Editing an antibody Fv against a probable chorismate pyruvate-lyase

The target is a probable chorismate pyruvate-lyase from Cycloclasticus: MPQQVVDWLLEPNSLTVRMKNTFDEPFSVNVLGQGLAKPLLADARYLNQRPYRYALIREVQLNINNQPFVFARTTLPRKAAHHLQELTHLGDKPLGEVIFSDPRLKRVGLDLAKIGCHQLNLQTQKMLEGQPHIWARRNAYQLNKHVFLVSEFFLPALFN

The starting Fv has a heavy chain (HC) and a light chain (LC), each numbered sequentially: VH: QVQLVQSGAEVKKPGASVKVSCKASGYTFTDYTIEWVRQAPRQGLEWMGEIRIRFNYKRLNQKFKDRVTMTRDTSTSTVYMELSSLRSEDTAVYYCARGDNDIPIEYWGQGTLVTVSS VL: DIVMTQTPLSLSVTPGQPASISCRSSQSLLTSYGYNRLYWYLHKPGQPPQLLIYEASNRASGVPDRFSGSGSGTDFTLKISRVEAEDVGVYYCMQDYGDPPTFGGGTKVEIK

All structures and binding changes here are computed predictions, not measurements.

What happens when the first candidate changes LC tyrosine 35 to isoleucine, in CDR-L1? The edit is predicted to be harmless. Both side chains rest against the target's Arg78, which suggests that this contact does not need an aromatic ring. With nothing gained, the starting design remains the parent sequence, on which further edits are made.

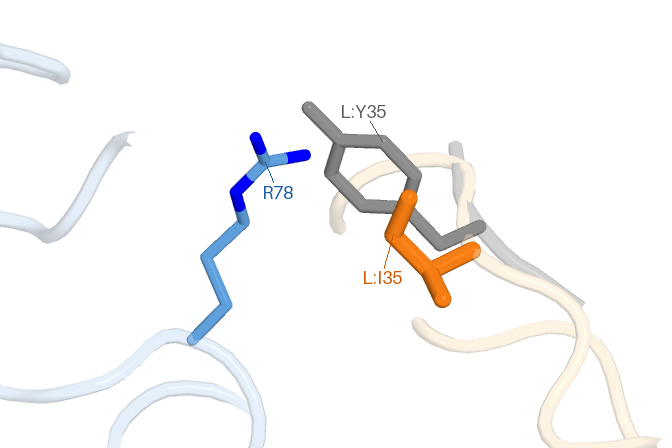
LC tyrosine 35 (gray) to isoleucine (orange), with the target's Arg78 in blue. Here and below, any dashes link polar atoms that lie close in one sampled model; some don't hold up in repeat predictions, and the text doesn't count them.

How does HC asparagine 101 to glutamate fare in CDR-H3? It is predicted to be very helpful. Asn101 touches the target's Asn48 and hydrogen-bonds to the backbone there and at Leu47. Glu101 gives up the Leu47 bond but reaches the target's Gln49 and Pro77, so its extra length may be what counts. Elsewhere, HC Asp102 gains a salt bridge to the target's Arg53, and HC Arg54 a hydrogen bond to its Arg45 backbone. This candidate becomes the parent sequence.

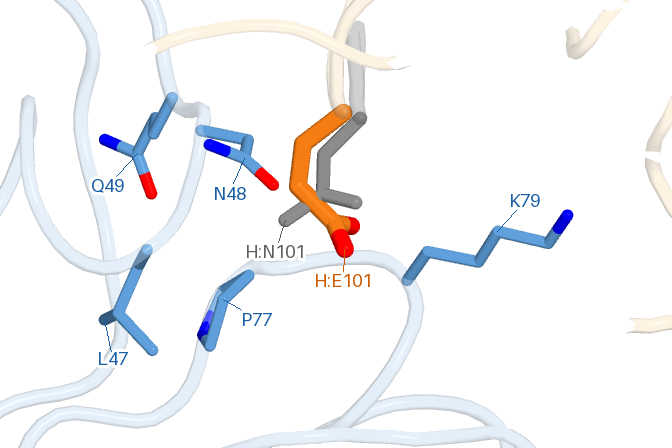
HC asparagine 101 to glutamate, with target residues Leu47, Asn48, Gln49 and Pro77.

What about the next position, with HC aspartate 102 to threonine? This is predicted to be very harmful. Asp102 hydrogen-bonds to the backbone of the target's Arg50 and forms salt bridges with its Arg53 and Arg78. Threonine has no charge to offer these arginines, a likely reason for the drop, though the candidate cannot be placed reliably enough to inspect its contacts. Asp102 stays.

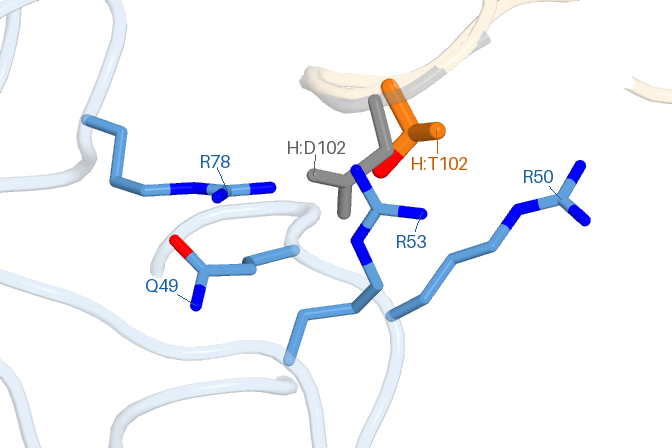
HC aspartate 102 to threonine, with target residues Arg50, Arg53 and Arg78.

What does a ring do in this loop, through HC glutamate 101 to tyrosine? Predicted binding is about the same. Tyr101 keeps glutamate's contacts with the target's Asn48, Gln49 and Pro77, adds Lys79 and Ala80, and hydrogen-bonds to the Val147 backbone. Meanwhile, HC Asp102 loses its salt bridge to the target's Arg53. A negative charge seems optional at HC position 101, but the parent sequence keeps glutamate.

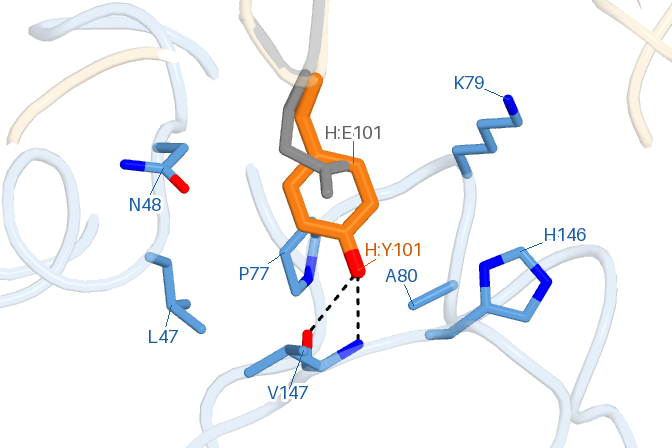
HC glutamate 101 to tyrosine, with target residues Asn48, Pro77, Lys79, Ala80 and Val147.

In CDR-H2, what follows from changing HC arginine 54 to lysine? The swap is predicted to be harmful, and it is dropped. Lysine still leans on the target's Tyr46 but lacks arginine's hydrogen bonds to the Arg45 and Tyr46 backbone. HC Thr30 and Asp31 also lose their backbone bonds to the target's Asn48, and LC Tyr33 loses touch with its Arg78. Charge is preserved, so the cost may lie in this wider loosening.

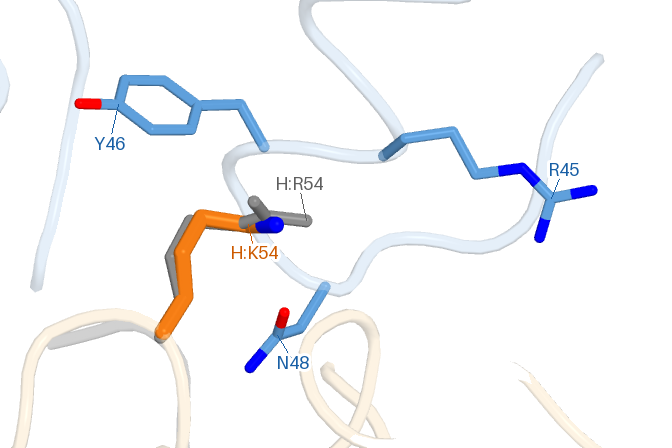
HC arginine 54 to lysine, with target residues Arg45, Tyr46 and Asn48.

What if HC tyrosine 32 to histidine, in CDR-H1, comes together with LC aspartate 99 to glutamate, in CDR-L3? The pair is predicted to be harmless. Either residue at HC position 32 only grazes the target's Asn48. LC Glu99 stays against the target's Lys145, though without the salt bridge that aspartate makes. Neither edit is carried forward.

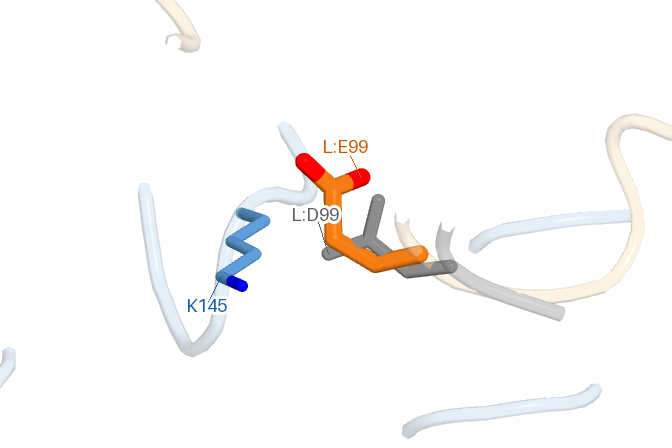
LC aspartate 99 to glutamate, with the target's Lys145.

How does LC aspartate 96 to tyrosine, also in CDR-L3, turn out? The prediction is that it does great harm. Asp96 holds the target's Lys79 through a salt bridge and a backbone hydrogen bond. Tyrosine removes the charge and adds bulk, and either could be responsible, since the modelled complex is too uncertain to tell them apart. The parent sequence keeps Asp96.

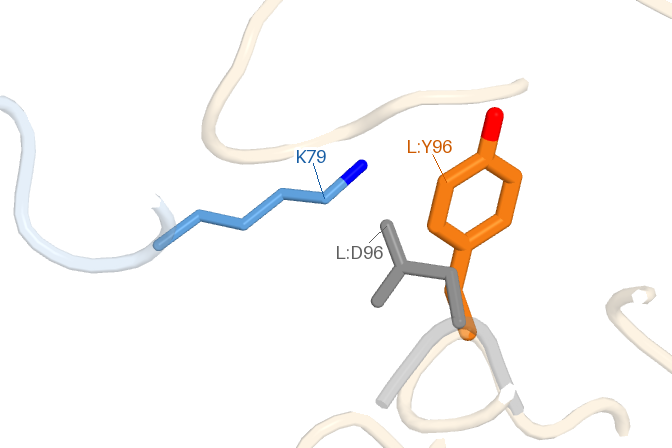
LC aspartate 96 to tyrosine, with the target's Lys79.

Back in CDR-H3, what is the effect of HC aspartate 100 to alanine? It is predicted to be harmful. Asp100 forms a salt bridge with the target's Arg50, whereas alanine only brushes that residue and Asn48. HC Asp102 picks up a bridge to the target's Arg50 but loses the one to its Arg78, as if the loop now has too few acids to go around. The edit is set aside.

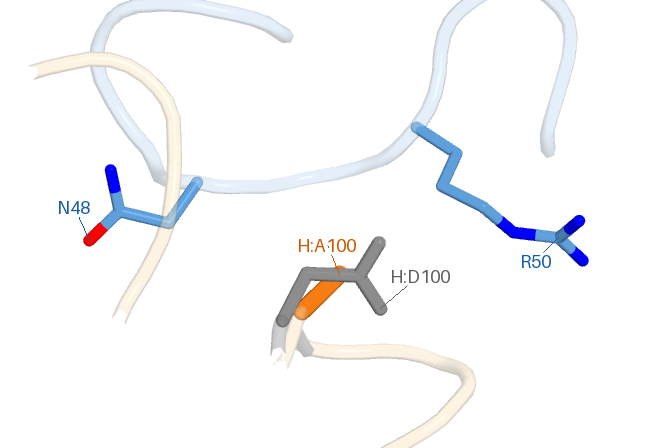
HC aspartate 100 to alanine, with target residues Asn48 and Arg50.

What comes of two charge reversals, HC arginine 59 to glutamate in CDR-H2 and LC arginine 37 to aspartate in CDR-L1? Together they are predicted to be helpful. Both arginines sit near the target's Lys79, positive against positive. LC Asp37 forms a salt bridge with that lysine instead, while HC Glu59 nearly loses the contact arginine makes with the target's Lys145. Better charge matching is a plausible cause, but this candidate cannot separate the edits. Both enter the parent sequence.

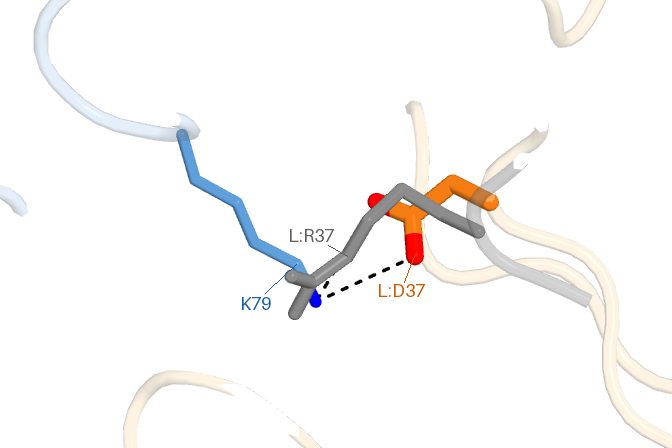
LC arginine 37 to aspartate, with the target's Lys79.

How does the design respond to HC phenylalanine 55 to lysine, in CDR-H2? This edit is predicted to be very harmful and is not kept. Phe55 nestles against the target's Tyr46, Val108 and Val147. No trustworthy arrangement emerges for the lysine candidate, but a charged, flexible side chain probably suits this hydrophobic patch poorly.

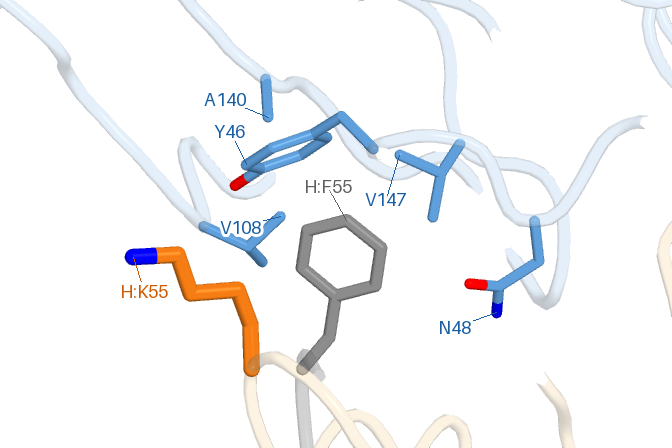
HC phenylalanine 55 to lysine, with target residues Tyr46, Val108, Ala140 and Val147.

What about HC glutamate 59 to arginine, restoring the original residue while keeping LC Asp37? The reversal is predicted to be helpful. Arg59 lies against the target's Lys145, which glutamate hardly reaches, although their like charges mean that this contact does not readily explain the gain. The benefit may be indirect, as HC Phe55 trades the target's Val147 for its Gly109 and Ala140.

This candidate becomes the parent sequence. It differs only at LC position 37 from the design before the double charge reversal, so that pair's gain can now be credited to LC Asp37.

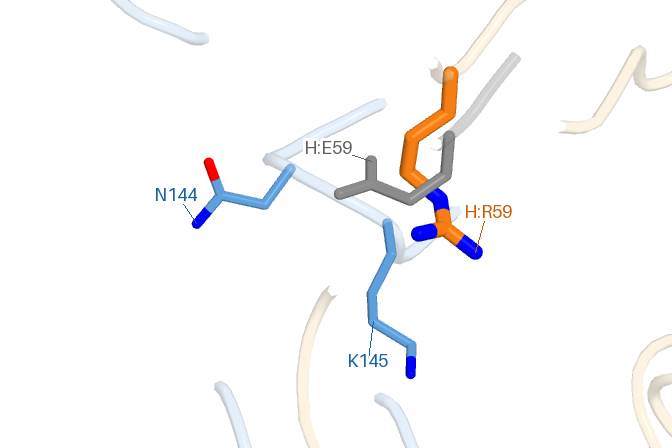
HC glutamate 59 to arginine, with target residues Asn144 and Lys145.

What does HC arginine 54 to methionine do? It is predicted to be harmless. Methionine keeps the contact with the target's Tyr46 and loses the bond to its Arg45 backbone. HC Thr30 gains a backbone bond to the target's Asn48, while LC Glu55 loses a salt bridge to its Arg78. Arginine's hydrogen bonding thus looks dispensable here, and lysine's earlier penalty may owe more to the lost Asn48 bonds, though the parent sequences differ. Arg54 stays.

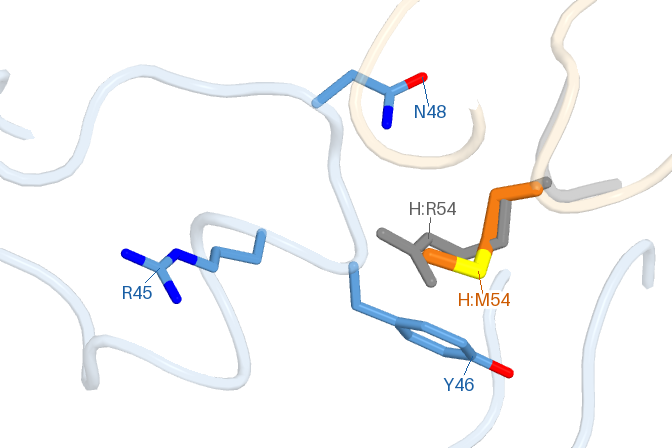
HC arginine 54 to methionine, with target residues Arg45, Tyr46 and Asn48.

How does HC glutamate 101 to glutamine, of similar length but uncharged, compare? The predicted effect is neutral, and glutamate is retained. Gln101 preserves the backbone bond to the target's Asn48 and the contacts with its Gln49 and Pro77, and adds a bond to its Leu47 backbone. Glutamate, tyrosine and glutamine all reach Gln49 and Pro77 while asparagine does not, which points to reach over charge.

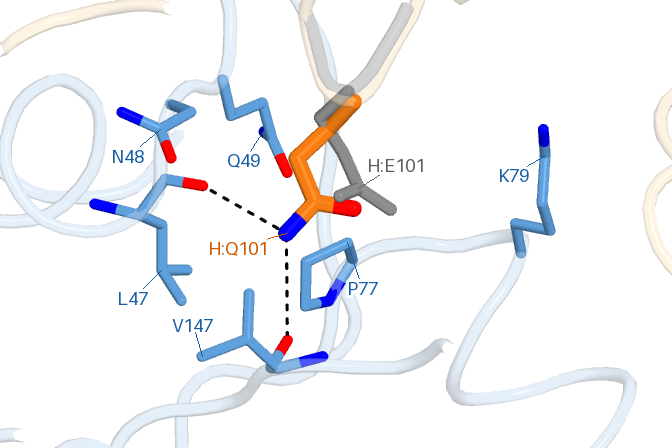
HC glutamate 101 to glutamine, with target residues Leu47, Asn48, Gln49 and Pro77.

What happens with HC arginine 52 to tryptophan, in CDR-H2? The change is predicted to be harmless. Arginine hydrogen-bonds to the target's Asn48 and touches its Val147, while tryptophan lies against both without that bond. HC Arg54 gains a hydrogen bond to the target's Asn48 as HC Asp31 loses one, so the shifts may roughly cancel. The parent sequence is unchanged.

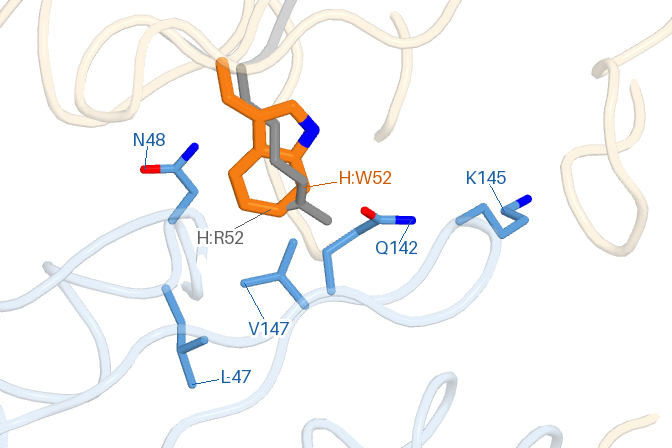
HC arginine 52 to tryptophan, with target residues Asn48, Gln142, Lys145 and Val147.

The best design overall carries HC asparagine 101 to glutamate and LC arginine 37 to aspartate, and is predicted to bind far better than the start, with a confidently modelled interface: VH: QVQLVQSGAEVKKPGASVKVSCKASGYTFTDYTIEWVRQAPRQGLEWMGEIRIRFNYKRLNQKFKDRVTMTRDTSTSTVYMELSSLRSEDTAVYYCARGDEDIPIEYWGQGTLVTVSS VL: DIVMTQTPLSLSVTPGQPASISCRSSQSLLTSYGYNDLYWYLHKPGQPPQLLIYEASNRASGVPDRFSGSGSGTDFTLKISRVEAEDVGVYYCMQDYGDPPTFGGGTKVEIK

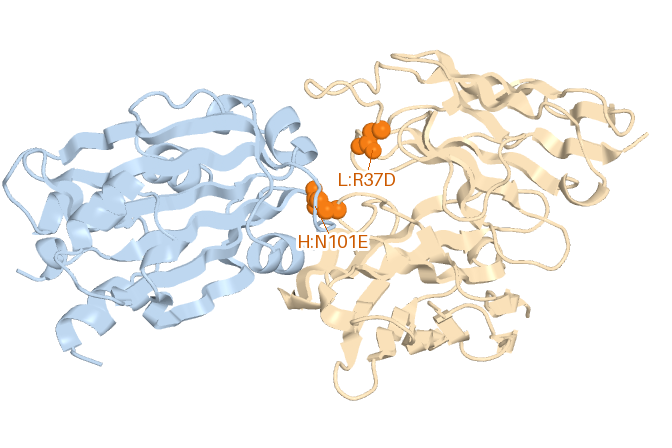
The final complex, with the target in pale blue, the binder in pale orange and the side chains that differ from the start as orange spheres.

Against this target, the predictions favor acidic side chains facing its basic ones. HC Asp100 and Asp102 serve the cluster formed by the target's Arg50, Arg53 and Arg78, while LC Asp37 and Asp96 pair with its Lys79. They also favor a hydrophobic residue such as phenylalanine at HC position 55, against the target's Tyr46 and Val108, and a side chain at HC position 101 long enough to reach its Gln49 and Pro77, charged or not.

There is more freedom at LC position 35, which accepts isoleucine, and at HC positions 52 and 54, which accept tryptophan and methionine respectively. The predictions argue against removing the acids at HC positions 100 and 102 or LC position 96, placing lysine at HC position 54 or 55, and leaving arginine at LC position 37. They also caution against adding acids everywhere, since at HC position 59 they prefer arginine to glutamate even beside a target lysine.